Researcher: A tyrosine on a strand stands beside the long helix that forms most of this site on ribosome-binding factor A from Candidatus Nitrosacidococcus.

The target sequence is: MNQNFPRTRRINELLKRELALLIQKNIQDPRIKLVTISYVDISPDLKQAKVYITSMEQDKARINSQLNALNKAGDFFKKNLYQRIDLRVVPNLKFLYDNSIERGNYLRSLIDEVVKENHHLP

The starting 70-residue minibinder is: SRERLLRKIEEVGKESKKIFNFLMKIAEGQARENAIEYNKEIMEAVKKRDVEKLQKAVKMLLRVLEEEMQ

The predicted pose of the binder on its target:
């Protein structure tokens, strides 16, 4: 519901865009460079923003390393966001892995199993 | 077994709702309206245990997800 309010939706889109640019242009860490920001979910009080990422990494340990590097760089992102966007308070950032692709793949496998089992019932 | 099939149909419904809720956070315009329609079709197909309709509706919902993630 709060993501559908015009103000938070606009802020989410702004944060997504500016963070993506910072990652693309200002980050040298190879763990972070291939990260894609999927969506941003700012809190109603605008003090915290969850930043969901995807990457080409399949290994959980490497994904956790990417997340740890991103979260350790939080002060860098906040400082640069403060300079790039017109917000009274720049939110604290928490980077999380976006599992929507994995959920989609799981649902795809479930429906395939349902169809197969339905066809094989005596 | 019949019981196993019904449990899997219910699980499809549960997982589809998670995907739908995500799309309501990120999808806009026609994509959002399509997801709403496909979610309704999924819930009806689960209630009726209609596997063919369920497969079709889930495939369409997943297409919306796929396009939004590109």
């Amino acid at each position: 519901m709060n993501q559908n309010f015009p103000r938070t939706r606009r802020i989410n889109e702004l944060l997504k865009r500016e963070l993506a640019l910072l990652i693309q242009k200002n980050i040298q860490d190879p763990r972070i460079k291939l990260v894609t920001i999927s969506y941003v979910d700012i809190s109603p009080d605008l003090k915290q923003a969850k930043v969901y990422i995807t990457s080409m990494e399949q290994d959980k340990a490497r994904i956790n390393s990417q997340l740890n590097a991103l979260n350790k760089a939080g002060d860098f992102f906040k400082k640069n966001l403060y300079q790039r966007i017109d917000l009274r308070v720049v939110p604290n950032l928490k980077f999380l892995y976006d599992n929507s692709i994995e959920r989609g793949n799981y649902l795809r496998s479930l429906i395939d199993e349902v169809v197969k089992e339905n066809h094989h019932l005596p | 077994s019949r019981e196993r099939l019904l449990r899997k149909i219910e699980e499809v419904g549960k997982e589809s709702k998670k995907i739908f809720n995500f799309l309501m956070k990120i999808a806009e315009g026609q994509a959002r309206e399509n997801a709403i329609e496909y979610n309704k079709e999924i819930m009806e197909a689960v209630k009726k245990r209609d596997v063919e309709k369920l497969q079709k509706a889930v495939k369409m919902l997943l297409r919306v997800l796929e396009e939004e993630m590109q």

Modeller: All structures and changes in binding here are computed, not measured. Each design makes substitutions in the binder and is compared with the parent sequence, the best one so far.

Researcher: Binder Gln55, in helix 3, rests against target Ile111 and Val115. Suppose someone swaps in Gln55→Tyr. Is that an upgrade?

Modeller: No, the prediction is more of a wash. Tyrosine meets the same two residues, so its ring seems to add little.

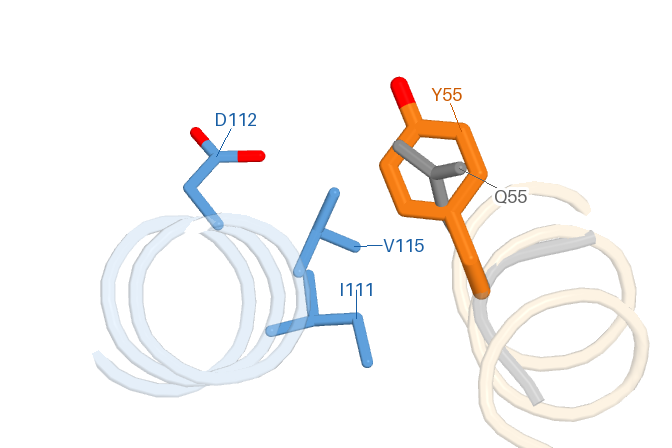
Gln55→Tyr beside target Ile111, Asp112 and Val115, with the old side chain gray, the new one orange and target residues blue. Here and below, any dashes link polar atoms that lie close in one sampled model; the text counts only contacts that most of the models share.

Researcher: Leu5, in helix 1, touches target Val114, Glu117, Asn118 and Leu121. Does Leu5→His weaken the interaction?

Modeller: No, the modelled interaction is essentially unaffected. Histidine keeps those neighbours and hydrogen-bonds to Glu117, while binder Ser1 loses its backbone bond to that residue, perhaps an even trade.

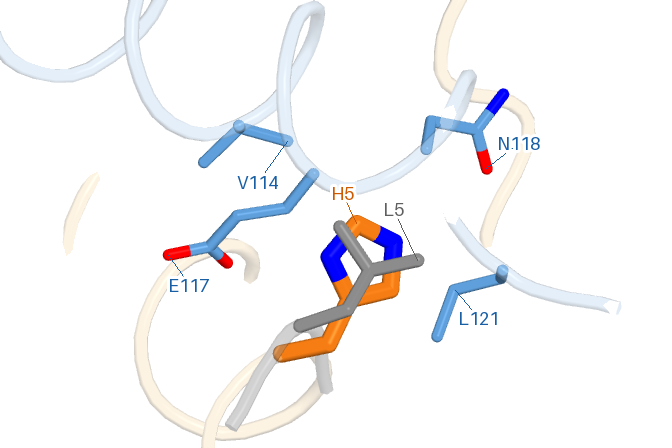
Leu5→His among target Val114, Glu117, Asn118 and Leu121.

Researcher: Where does Leu5→Tyr, at that same patch, stand relative to the parent sequence?

Modeller: Level with it in predicted binding. Tyrosine gains a hydrogen bond to target Asn118 but loses Leu121, and the binder's Ser1 bond goes again. These changes may cancel.

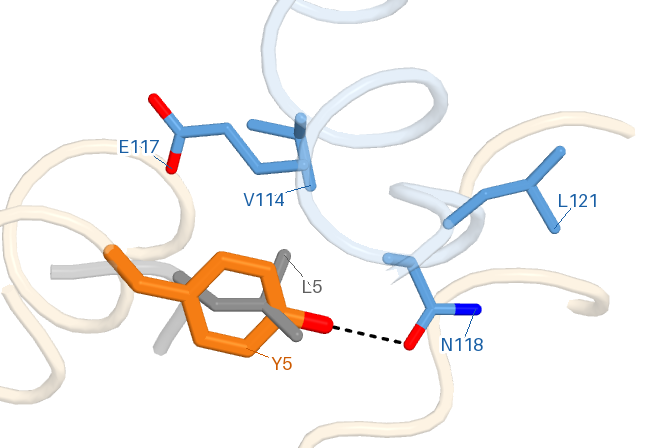
Leu5→Tyr with target Val114, Glu117, Asn118 and Leu121.

Researcher: What's the verdict on Leu5→Ile + Met69→Ala? The methionine, in helix 3, only grazes target Ser38, Asp98 and Ser100.

Modeller: Indifferent: no real change is predicted. Isoleucine keeps leucine's partners and alanine brushes target Ile101, so little packing seems to be at stake. The starting design remains the parent sequence.

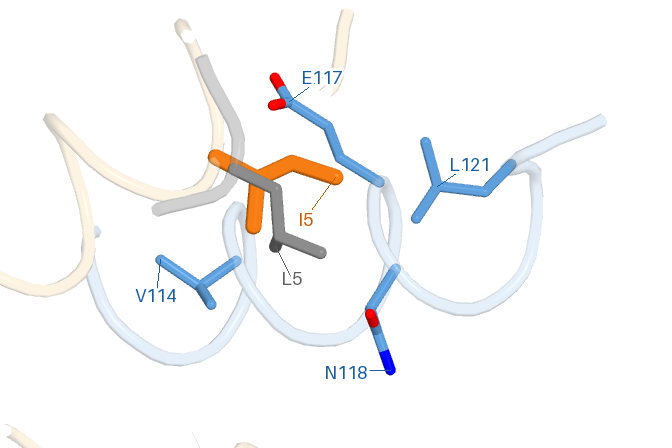
Leu5→Ile against target Val114, Glu117, Asn118 and Leu121.

Researcher: Phe22, in helix 1, lies against target Tyr39 and Ser100. Does Phe22→Lys raise, lower or preserve binding?

Modeller: It raises predicted binding, and Lys22 is carried forward. Lysine still leans on Tyr39, adding a salt bridge to target Asp98 and a hydrogen bond to Ser100. Its hydrocarbon stem and charged tip probably suit this partly polar patch better than a ring. Elsewhere, binder Glu15 pairs with target Arg103, and binder Met69 settles against Ser100.

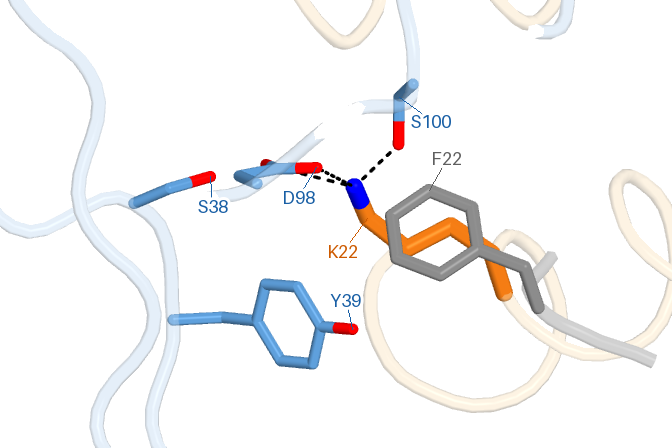
Phe22→Lys near target Ser38, Tyr39, Asp98 and Ser100.

Researcher: Suppose Leu5→His goes into this new parent sequence, where leucine still touches target Val114, Glu117, Asn118 and Leu121. Is that an upgrade?

Modeller: No, it is again a predicted wash. Histidine bonds to Glu117, but the salt bridges from binder Arg4 to Glu117 and binder Glu15 to target Arg103 disappear, possibly offsetting that bond.

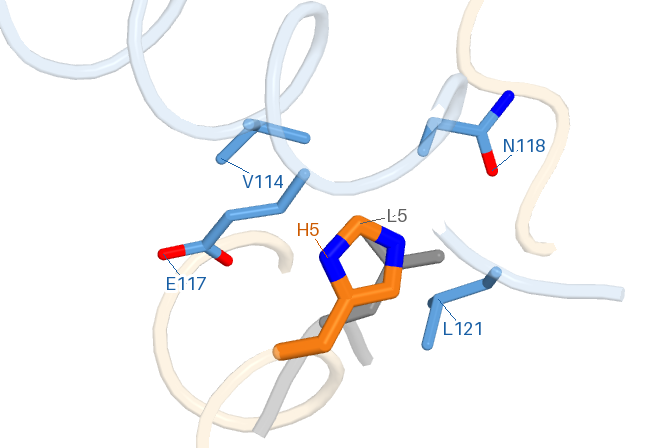
Leu5→His beside target Val114, Glu117, Asn118 and Leu121.

Researcher: In helix 1, Lys18 sits against the similarly charged target Arg103, while Lys22 engages target Tyr39, Asp98 and Ser100. Does Lys18→Glu + Lys22→Phe weaken the interaction?

Modeller: Yes, it weakens the computed interaction. Glu18 touches Arg103 without forming a salt bridge, and phenylalanine gives up lysine's polar bonds. Undoing the earlier gain is a likely cause, though Glu18's share is unknown.

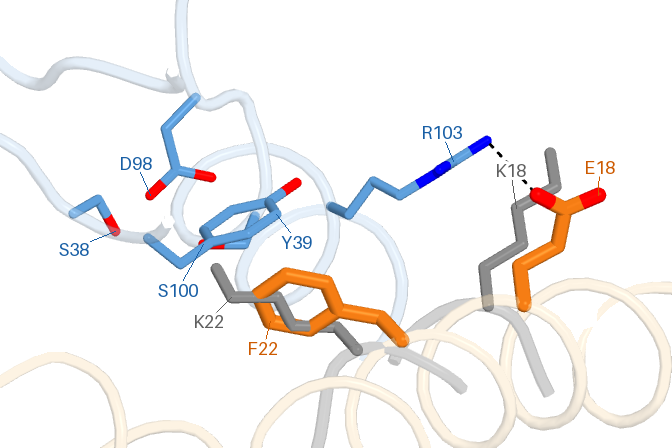
Lys18→Glu + Lys22→Phe with target Tyr39, Asp98, Ser100 and Arg103.

Researcher: Also in helix 1, Glu11 touches target Leu110, and Lys25 forms a salt bridge with target Asp41. Where does Glu11→His + Lys25→Gln stand?

Modeller: Behind the parent sequence, by prediction. His11 hydrogen-bonds to target Tyr106 and Gln25 to target Tyr39, but the Asp41 bridge goes, and binder Val12 and Ile19 lose target Leu107. Those losses may outweigh the new bonds, with neither substitution singled out.

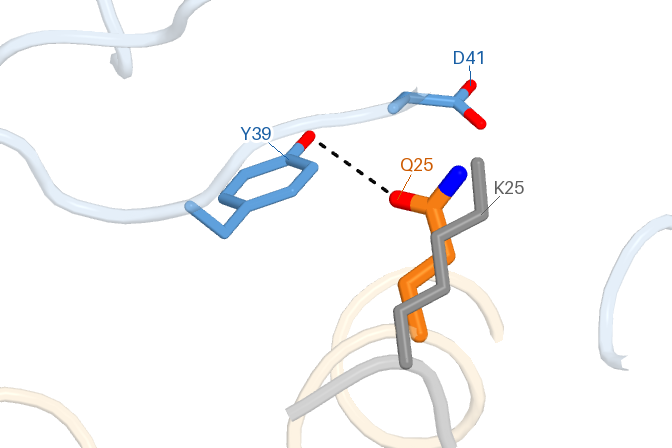
Lys25→Gln beside target Tyr39 and Asp41.

Researcher: Ile19, in helix 1, contacts target Arg103 and Leu107, and Gln55 contacts target Ile111 and Val115. What's the verdict on Ile19→His + Gln55→Val?

Modeller: Unfavorable: weaker binding is expected. Histidine keeps its neighbours and bonds to the Arg103 backbone, but valine misses Val115. Binder Val51 also loses Val115, and binder Val12 loses Leu107. Thinner hydrophobic packing could explain the pair's result.

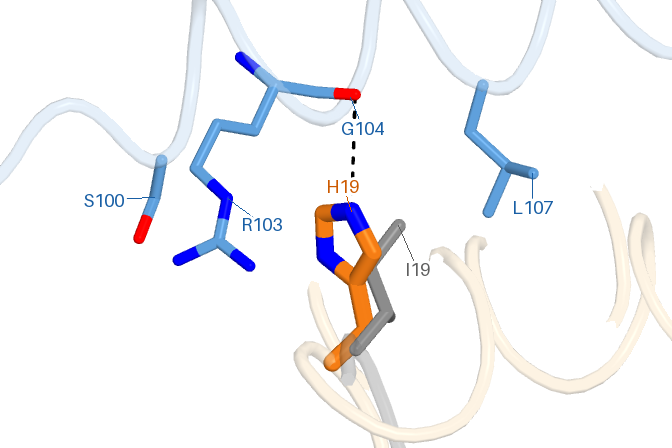
Ile19→His among target Ser100, Arg103, Gly104 and Leu107.

Researcher: Early in helix 1, Arg4 forms a salt bridge with target Glu117, while Leu6 has no lasting target contact. Does Arg4→Ser + Leu6→Asn raise, lower or preserve binding?

Modeller: It preserves modelled binding. Serine hydrogen-bonds to Glu117, perhaps standing in for the bridge, and Asn6 stays out of the interface.

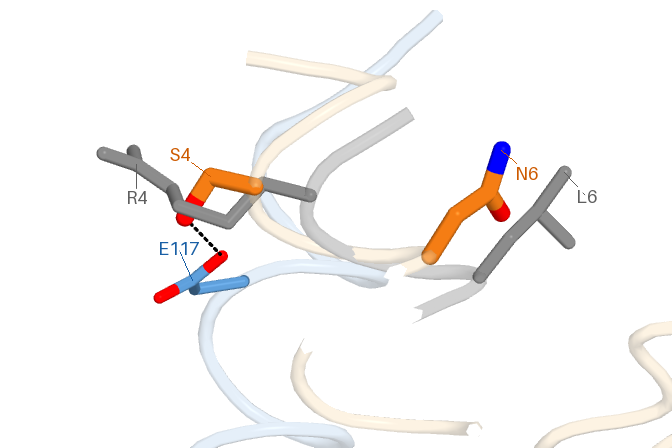
Arg4→Ser + Leu6→Asn with target Glu117.

Researcher: Glu15, in helix 1, pairs with target Arg103 and touches Tyr106. Binder Arg32, in helix 2, lies near another positive charge, target Arg9. Would Glu15→Asp + Arg32→Glu be an upgrade?

Modeller: No, a large predicted downgrade. This design cannot be placed reliably on the target, so there are no new contacts to interpret. Aspartate may be too short to reach Arg103, but the charge reversal could also be responsible.

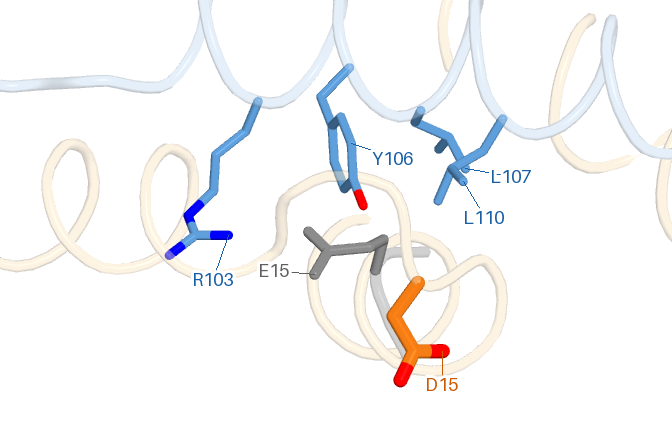
Glu15→Asp, laid onto the earlier design's pose, near target Arg103, Tyr106, Leu107 and Leu110.

Researcher: Lys22 bridges to target Asp98, and Ala27, in a binder loop, just brushes target Arg9. Does Lys22→Glu + Ala27→Tyr weaken the interaction?

Modeller: Yes, the predicted interaction weakens. Glu22 leaves lysine's partners for target Arg103, which loses its bridge to binder Glu15, and Tyr27 finds no steady partner. An acid probably suits the Asp98 patch poorly, although its effect isn't isolated.

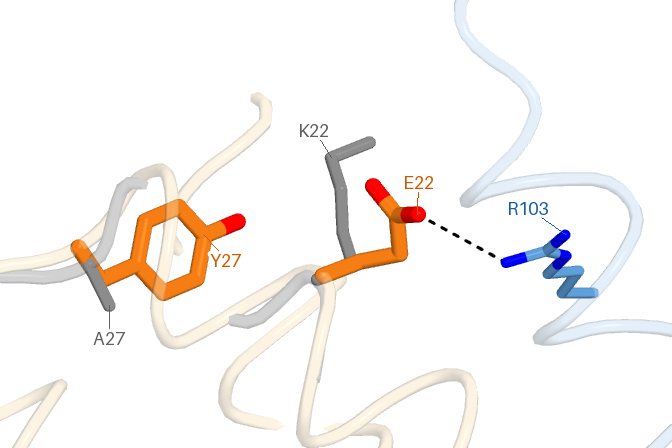
Lys22→Glu + Ala27→Tyr with target Arg103, the old binder laid onto the new pose.

Researcher: Val12, in helix 1, nestles against target Leu107, Leu110 and Ile111, and Ile19 against target Arg103 and Leu107. Where does Val12→Asn + Ile19→Tyr stand?

Modeller: Far behind the parent sequence in the predictions, with no trustworthy bound arrangement. A polar amide may be costly on that greasy surface, or tyrosine may crowd it, or both.

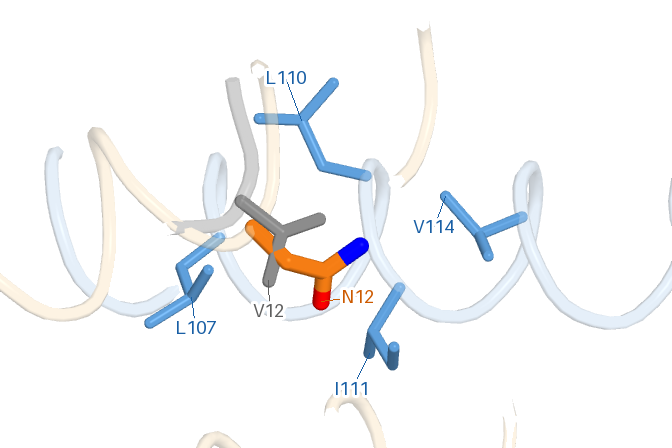
Val12→Asn, laid onto the earlier design's pose, among target Leu107, Leu110, Ile111 and Val114.

Researcher: Ile26, at the end of helix 1, touches target Tyr39, and Gln55 still meets target Ile111 and Val115. What's the verdict on Ile26→Ser + Gln55→Glu?

Modeller: Favorable: stronger predicted binding, and both substitutions join the parent sequence. Each new residue keeps the old partners. Binder Arg32 now rests on target Arg9, while some contacts vanish, including binder Lys8's bridge to target Glu117. The contacts offer no clear explanation.

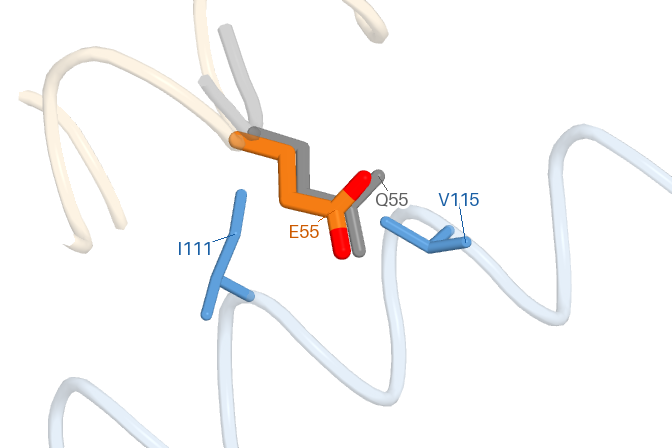
Gln55→Glu against target Ile111 and Val115.

Researcher: Does Glu55→Gln alone, at that same Ile111 and Val115 patch, raise, lower or preserve binding?

Modeller: It preserves computed binding. Glutamine packs the same way, and the binder's Lys8 bridge returns. That points to Ile26→Ser as the likelier source of the preceding gain. The parent sequence keeps Glu55.

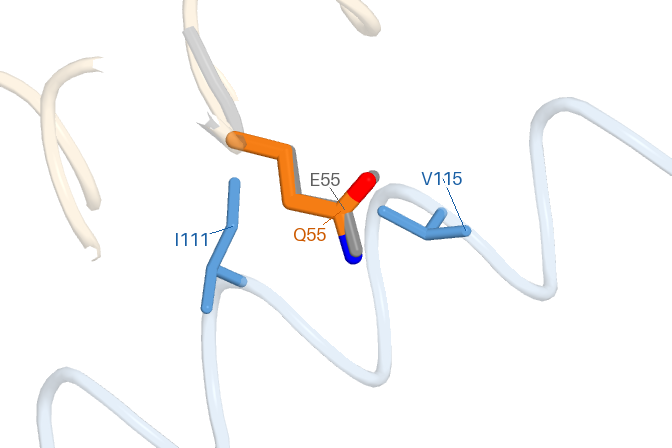
Glu55→Gln beside target Ile111 and Val115.

Researcher: Glu11 touches target Leu110, and Met69 now lies on target Ser100 and Ile101. Suppose someone swaps in Glu11→Arg + Met69→Ile. Is that an upgrade?

Modeller: No, a predicted downgrade. Both keep their partners, so the direct contacts don't explain it. Indirect changes may contribute: binder Glu55 nears the negative target Asp112, binder Ser1 loses its bond to target Glu117, and binder Lys22 slips off Ser100.

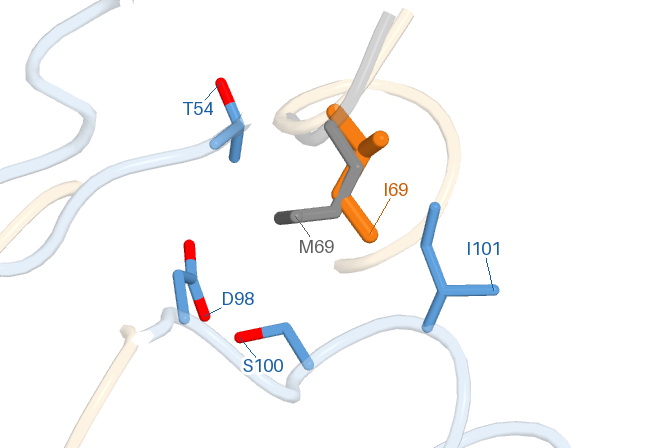
Met69→Ile near target Thr54, Asp98, Ser100 and Ile101.

Researcher: Ile19 spans target Arg103 and Leu107, while Leu65, in helix 3, touches target Ser100. Does Ile19→Val + Leu65→Gln weaken the interaction?

Modeller: Yes, it weakens the modelled interaction. Valine no longer reaches Leu107, glutamine trades packing for a bond to the Ser100 backbone, and binder Ser26 loses target Tyr39. Reduced packing is a plausible cause, from either substitution or both.

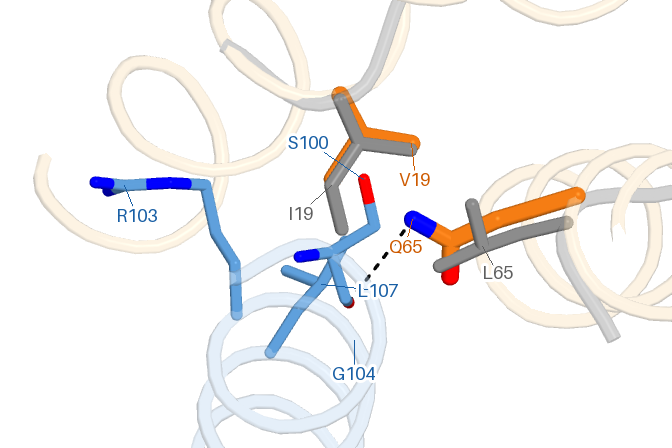
Ile19→Val + Leu65→Gln with target Ser100, Arg103, Gly104 and Leu107.

Researcher: Which design comes out best overall?

Modeller: The one carrying Phe22→Lys + Ile26→Ser + Gln55→Glu. Its predicted binding is far better than the starting design's, and its interface is modelled with confidence.

Its sequence is: SRERLLRKIEEVGKESKKIFNKLMKSAEGQARENAIEYNKEIMEAVKKRDVEKLEKAVKMLLRVLEEEMQ

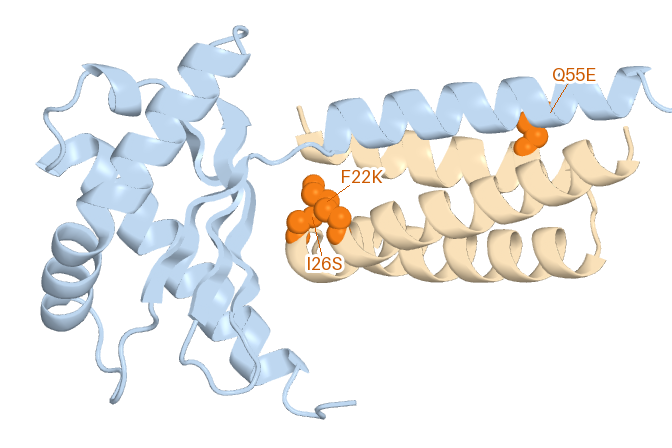
The whole final complex, with the target pale blue, the binder pale orange and side chains that differ from the start as orange spheres.

Researcher: So what does this target want from a binder?

Modeller: The predictions favor a hydrophobic face along the target helix. Binder Val12, Ile19, Val51, Leu54, Val58 and Leu62 cover target Leu107, Leu110, Ile111, Val114 and Val115. Around that face, they favor complementary charges on long side chains: binder Lys22 with target Asp98, the best-supported choice, and binder Lys25, Lys8 and Glu66 with target Asp41, Glu113 and Arg108, respectively. Beside target Tyr39, a small polar serine appears preferable to isoleucine at binder position 26. Position 5 accepts histidine or tyrosine, and position 55 glutamine, glutamate or tyrosine, with little predicted change.

The predictions argue against a ring or an acid at position 22, a polar residue at 12, resizing Ile19, shortening Glu15 or removing Lys25's charge. Most of those warnings come from paired substitutions, so they remain inferences. An added hydrogen bond does not improve predicted binding in the designs where it comes at the cost of packing or a salt bridge.